# Designing a minibinder against a bacterial PAS fold-4 domain-containing protein

The target was a PAS fold-4 domain-containing protein from bacteria.

Target sequence: MDSGTLQTAITGQVQMIGLSLALTLPFLFKKSKPDKKSLASPIKQVDPIAELRAEVATLQAENAALRIDLHQNQSIQGATLERFRTTFYEIPLPCFTVNDHGHVIEWNRACEAFFNLPEHQAIDRPMADILGQGIFRNDAEGMIYMVFLGMNPQPIEIDLQQGQQTRIVKWFASPIMNRSGQVVGALNTLAIIPKNEISNQN

Starting minibinder: SGFDFKAIMANIMDRAIEDVKELLSNPNLSKEEREEIKEAIEDFMEFMNKFLEDNKDDLDGQEDVEKIKKGLDELEEILKKHFG

This is the structural model for those sequences.
């Protein structure tokens, strides 16, 4: 006979042979007869069901404690990430970050102003599409690949075309590392040469 | 693990110094362009000084803090050299 409150898939086969176990109905248990212990008197008899219930209670408490710890760590990491995003957004130099495919993760205020492109329209786009036709996609992919190997590639000059204006910018890419030394992103900064038209110094 | 934010800011300082030096090496800058560069340098320095003040109680990343401070000193020397 199976208790209606127990999970039969796990505990149904643990039913004791010989004498039937008490039901798990929440509040009504048959009293056992305590006088039957006189023939077999073990020094210490461990009830396997009580031991399992104690182990389950211990694991449940440990699980709850781990969930609290995980939530606190996620909250601390979330606050740290938000502080980074707020500070990064206000850097007065055009800065953005990309993932290992060259797709934008962070896009600061100076980038919004310089490219006339709000953050929400830049996120997840390939940076090569934003930087314009002066950059070849294979060259951008190669630079990002080198950065994700932990290298600092030489900067390149690109022609940034937006509307009718063309500007020459120098693009720097460098790795962003976590404390374990793993590269988690590529920091990109733009150096702008002020000019009303394409500036060429022979 | 967490971001090494001071290292990111130190890298940005290095890039800004390289950018400033290259911009100011152009002999064809107009007076207006030079003034815009001066103001950009001053705004950047103000931002970085604020960053250092806001993070003064965080004892991690002292090597990166020192790089930022040396970068600020270098920008101050650039301002004196090019703008008196």
């Amino acid at each position: 006979m199976d208790s209606g409150t127990l999970q039969t898939a796990i505990t149904g086969q643990v039913q004791m042979i010989g004498l039937s176990l008490a039901l798990t109905l929440p509040f009504l248990f048959k009293k056992s007869k305590p006088d039957k212990k006189s023939l077999a008197s073990p020094i210490k008899q461990v009830d396997p069901i009580a031991e399992l219930r104690a182990e389950v209670a211990t694991l449940q408490a440990e699980n709850a404690a781990l969930r609290i710890d995980l939530h606190q760590n996620q909250s601390i990491q979330g606050a740290t990430l938000e502080r980074f995003r707020t500070t990064f957004y206000e850097i007065p130099l055009p800065c953005f970050t990309v993932n290992d495919h060259g797709h934008v993760i962070e896009w600061n205020r100076a980038c919004e102003a310089f490219f006339n492109l709000p953050e929400h329209q830049a996120i997840d786009r390939p940076m090569a599409d934003i930087l314009g036709q002066g950059i070849f996609r294979n060259d951008a992919e190669g630079m990002i690949y080198m950065v994700f190997l932990g290298m600092n590639p030489q900067p390149i000059e690109i022609d940034l075309q937006q509307g009718q204006q063309t500007r020459i910018v120098k693009w720097f890419a460098s790795p962003i590392m976590n404390r374990s030394g793993q590269v988690v992103g590529a920091l990109n900064t733009l150096a702008i040469i002020p000019k009303n038209e394409i500036s060429n110094q022979n | 693990s967490g971001f090494d934010f001071k290292a990111i800011m130190a890298n940005i300082m290095d890039r800004a110094i390289e950018d400033v030096k290259e911009l100011l090496s152009n002999p064809n800058l107009s007076k207006e362009e030079r003034e815009e560069i001066k103001e950009a340098i001053e705004d950047f320095m103000e931002f970085m000084n604020k960053f250092l003040e806001d993070n003064k109680d965080d004892l991690d990343g002292q090597e990166d803090v020192e790089k930022i401070k040396k970068g600020l000193d270098e920008l101050e020397e650039i301002l004196k050299k090019h703008f008196g």

All structures and binding outcomes described here were computed, and none was measured in the lab.

## Two helices and a loop

The first candidate carried Met9Arg, in the binder's first helix, where the methionine rested against the target's Ile91. After this replacement, the binder was predicted to hold on far more loosely than the running best, then the starting design. No reliable bound arrangement emerged, and the arginine was dropped. A charge is costly to bury against a hydrocarbon side chain, though the change in shape may also have mattered.

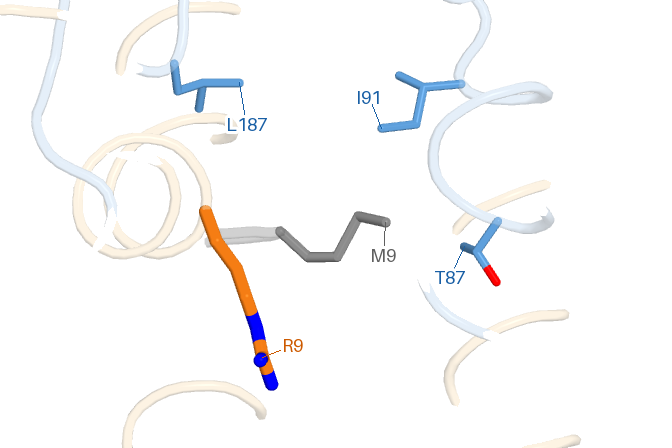
Met9Arg laid onto the earlier design's pose near the target's Thr87, Ile91 and Leu187, with the old side chain in gray, the new one in orange and target residues in blue. Each close-up shows one of several predicted models, with close polar atoms joined by dashes; the text counts only contacts that most of the models share.

Glu33Asp shortened an acidic side chain in the second helix that only grazed the target's Pro194 and Lys195. With it installed, the binder was predicted to be roughly equivalent to the running best, which stayed in place. The pose shifted and the aspartate made no consistent target contact, suggesting that the glutamate had contributed little.

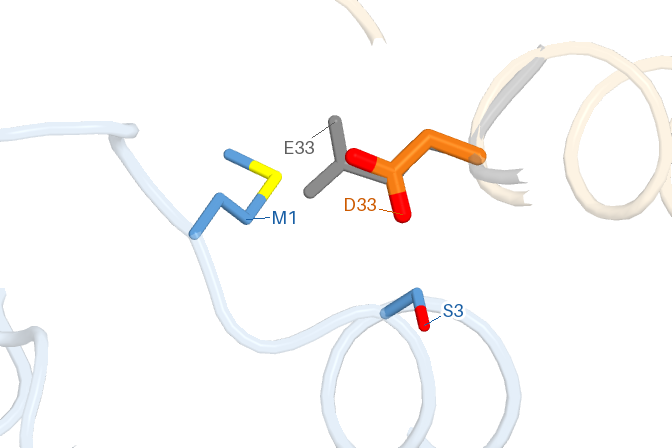
Glu33Asp, with the old binder laid onto the new pose and the target's Met1 and Ser3 drawn.

Next came Ile12Phe, at a first-helix position lying against the target's Ile91 and Leu187. Predicted affinity fell far below that of the running best, and the model could not place the binder with confidence. Both side chains are hydrophobic, so the likely problem was fit: a broad, rigid ring may not go where a compact, branched group does.

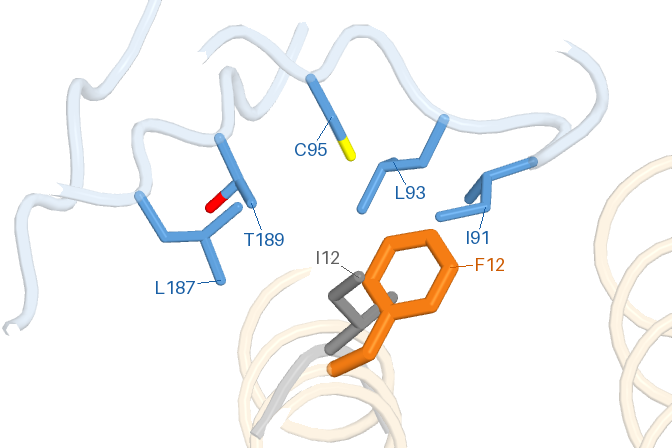
Ile12Phe laid onto the earlier design's pose, among the target's Ile91, Leu93, Cys95, Leu187 and Thr189.

Asp60Gln altered a binder loop residue that formed a salt bridge with the target's Arg179. Carrying it, the binder was essentially unchanged in predicted binding, and the aspartate was retained. The glutamine made a hydrogen bond to the same arginine, so a neutral polar partner seemed to serve about as well as a charged one.

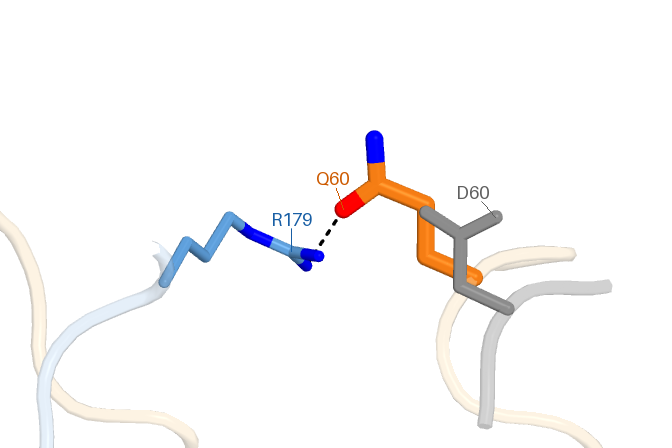
Asp60Gln beside the target's Arg179.

Phe47Tyr added a hydroxyl to a second-helix ring that sat against the target's Glu90, Ile91 and Pro92. Per the model, it probably lowered affinity by a large margin, and it was set aside. With no dependable pose to inspect, one plausible explanation was that the site had no room for a longer side chain, or no partner for a buried hydroxyl.

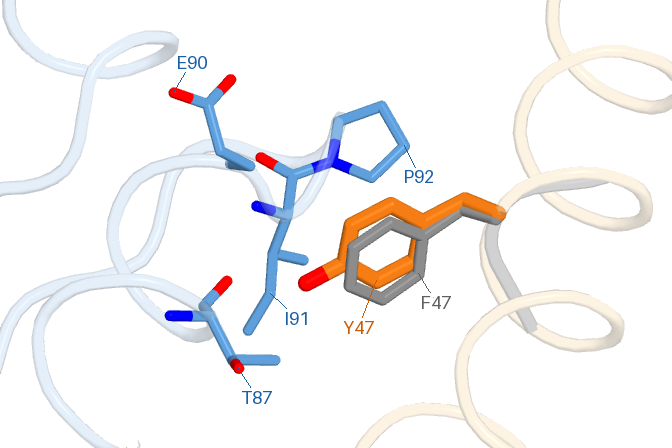
Phe47Tyr laid onto the earlier design's pose, next to the target's Thr87, Glu90, Ile91 and Pro92.

## Along the binder's first helix

Asp4Ile replaced an acid near the binder's N-terminus that made only glancing contact with the target's Met177. After this replacement, the binder was predicted to grip far more tightly, and it became the running best.

The isoleucine packed against the target's Asn178 and the pose shifted. The binder's Phe3 left the target's Phe84 and picked up Asn178 and Arg179, while the binder's Ile8 gained contact with the target's Leu187. Exchanging a charge that prefers water for a nonpolar side chain probably let this end of the helix settle more closely, so the benefit may have come partly through its neighbors.

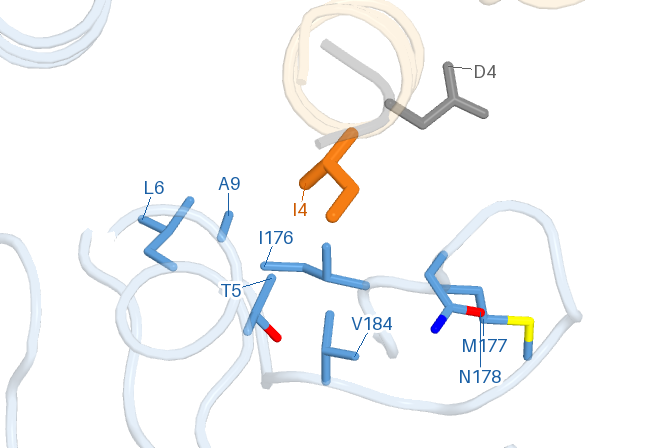
Asp4Ile with nearby target residues, including Ile176, Met177, Asn178 and Val184.

Ala16Arg put a long, charged side chain where the binder's alanine just brushed the target's Leu93. With it installed, the candidate was predicted to be a far inferior binder, and the alanine stayed. No convincing pose was found. The methyl group may have occupied a tight, nonpolar gap that could take neither the bulk nor the charge of arginine.

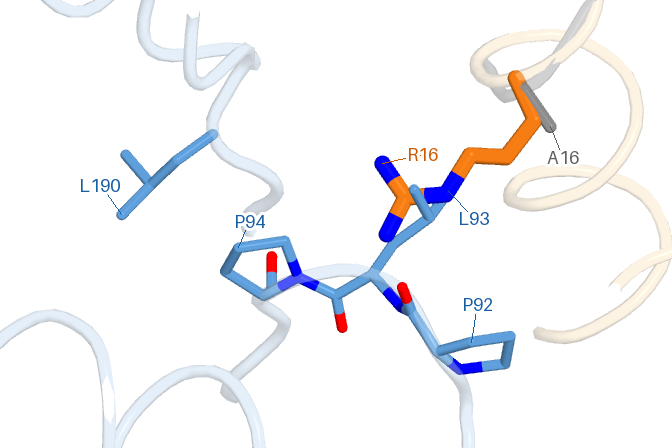
Ala16Arg laid onto the earlier design's pose, near the target's Pro92, Leu93, Pro94 and Leu190.

Ile12Tyr revisited the binder's Ile12, which now touched the target's Ile91 and Cys95. Relative to the running best, computed affinity was sharply lowered, again without a trustworthy bound structure. Since phenylalanine had also fared badly here, the aromatic ring was a likelier culprit than the hydroxyl alone.

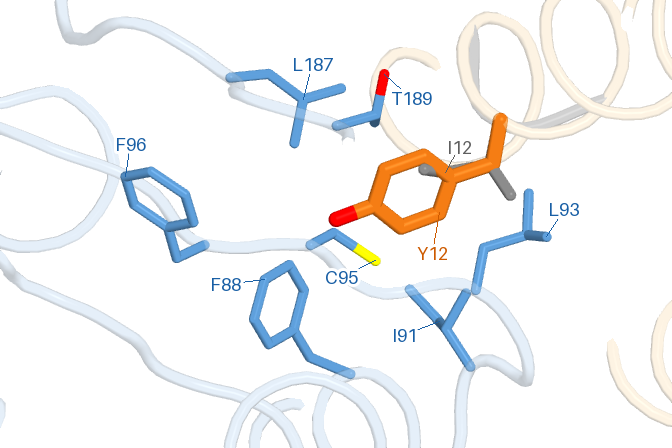
Ile12Tyr laid onto the earlier design's pose, with target residues including Phe88, Ile91, Cys95 and Leu187.

Met9Leu exchanged the methionine lying on the target's Ile91 for a branched hydrophobic residue. Carrying it, the binder was severely impaired in predicted binding, so the methionine was kept. The leucine still touched Ile91, and the binder's Phe44 even gained a contact with the target's Leu93, so the contacts did not explain the loss. Taken with the arginine result, this hinted that the site needed methionine's particular combination of a slender, flexible chain and no charge.

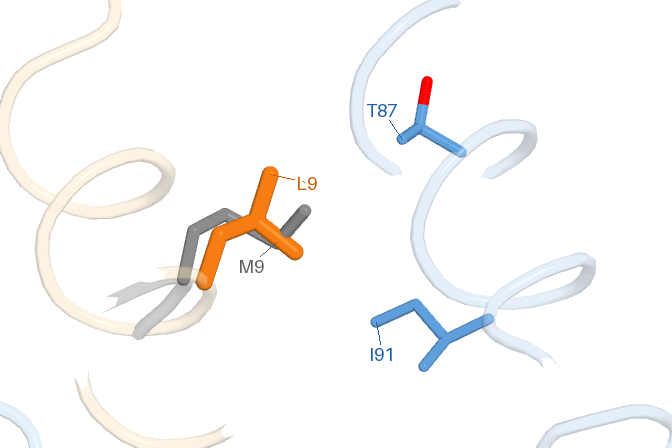
Met9Leu beside the target's Thr87 and Ile91.

Asp19Ile changed an acid farther along the helix that made only light contact with the target's Leu93 and Ala191. Per the model, it probably boosted affinity, and this candidate, which also carried Asp4Ile, became the running best.

The isoleucine packed against the target's Phe172 and Ala191. These nonpolar strand residues offer nothing to a carboxylate, and covering them with hydrocarbon was the likely source of the gain. The improvement came even though the binder's Glu22 now lay close to the like-charged Glu157 of the target.

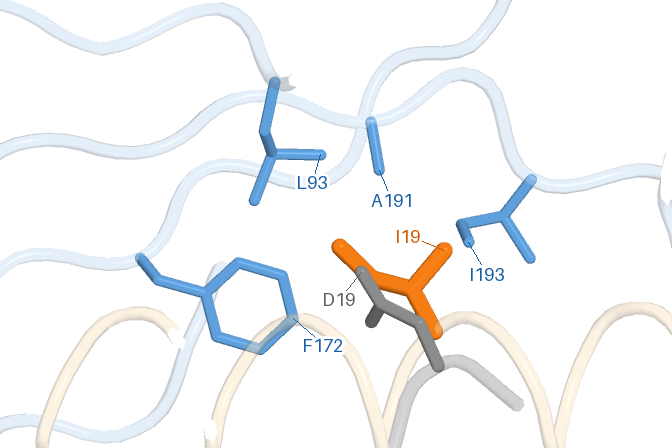
Asp19Ile among the target's Leu93, Phe172, Ala191 and Ile193.

## The second helix at the target's Ile91

Phe47Ile removed the binder ring that at this stage contacted the target's Thr87, Glu90, Ile91 and Pro92. After the replacement, the binder was predicted to hold on more tightly, and it took over as the running best.

The isoleucine touched only Glu90 and Ile91, but the first helix adjusted too. The binder's Phe5 gained the target's Thr80 and Leu81, and its Met9 gained the target's Phe84, while its Leu23 lost the target's Pro194. A smaller side chain may have let the helices sit more comfortably, which would also fit the poor showing of the larger tyrosine. A residue can make fewer contacts itself and still improve the predicted interface.

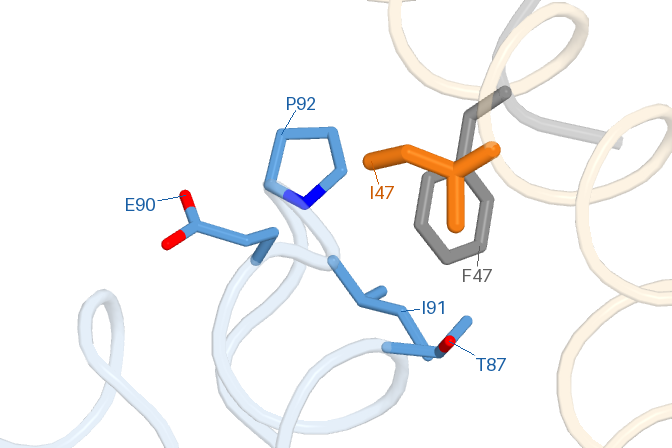
Phe47Ile next to the target's Thr87, Glu90, Ile91 and Pro92.

## Around the ends of the first helix

Ile4Met changed the binder residue that rested on the target's Asn178. With it installed, the candidate was predicted to bind about as well as the running best, which kept its isoleucine. Methionine contacted the same asparagine, suggesting that nonpolar bulk in place of the original acid mattered more than exact shape.

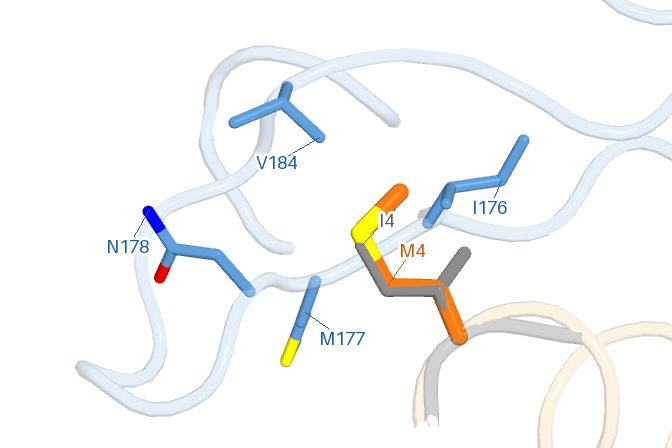
Ile4Met near the target's Ile176, Met177, Asn178 and Val184.

Phe5Tyr added a hydroxyl to the binder ring lying against the target's Thr80, Leu81 and Phe84. Predicted affinity was neither appreciably raised nor lowered, and the replacement was not adopted. The tyrosine kept the same partners, perhaps with its hydroxyl facing solvent. The same chemical change had been very costly at binder position 47, showing how much the surroundings matter.

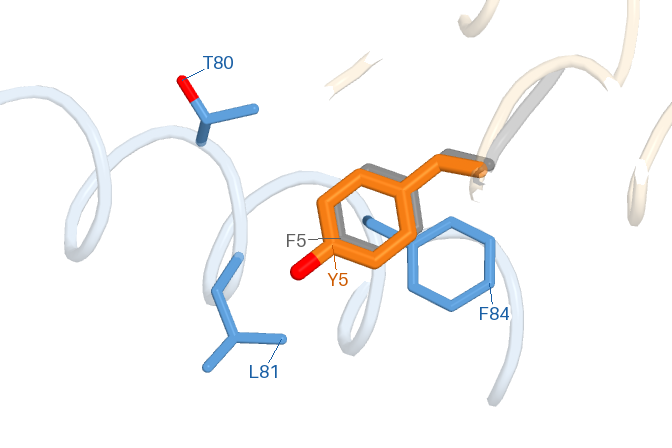
Phe5Tyr against the target's Thr80, Leu81 and Phe84.

Leu23Val shortened a side chain at the helix's other end, where it leaned on the target's Ile193. Carrying it, the binder was about level with the running best in modelled binding, and the leucine remained. Valine only just reached Ile193, so close packing at this edge apparently counted for little.

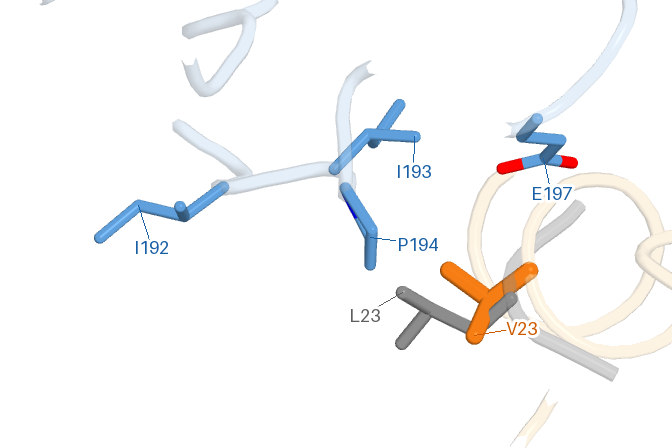
Leu23Val beside the target's Ile192, Ile193, Pro194 and Glu197.

Asn28His altered the binder loop following that helix, where the asparagine skimmed the target's Ile198. Per the model, it probably left affinity about the same, and it was not carried forward. The histidine had no lasting contact with the target, as might be expected at the fringe of an interface.

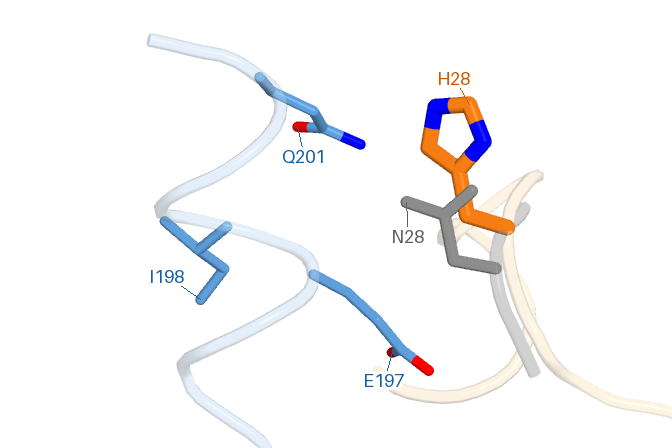
Asn28His near the target's Glu197, Ile198 and Gln201.

## What this target wants from a binder

The best design overall combined Asp4Ile, Asp19Ile and Phe47Ile. It was predicted to bind far better than the starting design, with a confidently modelled interface.

Final sequence: SGFIFKAIMANIMDRAIEIVKELLSNPNLSKEEREEIKEAIEDFMEIMNKFLEDNKDDLDGQEDVEKIKKGLDELEEILKKHFG

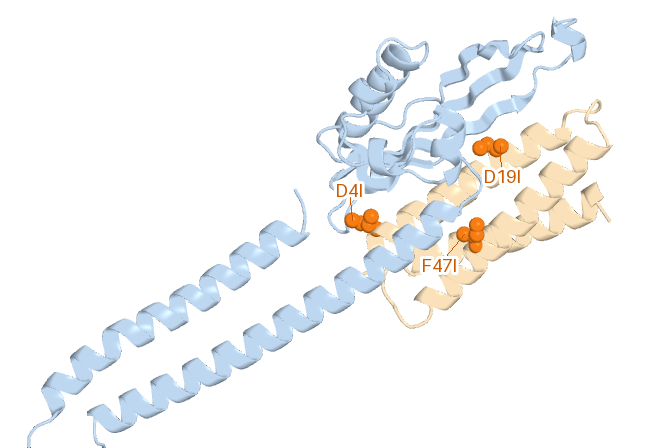
The whole final complex, with the target in pale blue, the binder in pale orange and the side chains that differ from the start as orange spheres.

The predictions favored a largely hydrophobic helical face with closely fitted side chains at its center. The binder's Ile8, Met9 and Ile12 together covered the target's Phe84, Phe88, Ile91 and Leu187. Methionine was preferred at binder position 9, isoleucine at 12 and the small alanine at 16. On either side, the predictions favored nonpolar residues over aspartate: isoleucine or methionine at binder position 4, against the target's Asn178, and isoleucine at 19, against the target's Leu93, Phe172 and Ala191. On the second helix, isoleucine at 47 suited the target's Glu90 and Ile91 better than either ring tried.

Polar contacts accompanied this core. The binder's Asn11 hydrogen-bonded to the target's Ser174, and its Glu22 and Asp60 formed salt bridges with the target's Lys170 and Arg179, although glutamine did about as well at 60. Binder positions 5, 23, 28 and 33 also tolerated the replacements tried, without gain. What the predictions disfavored most was added bulk or charge in the middle of the interface, namely arginine at binder position 9 or 16, an aromatic ring at 12 and tyrosine at 47, along with the seemingly mild change to leucine at 9.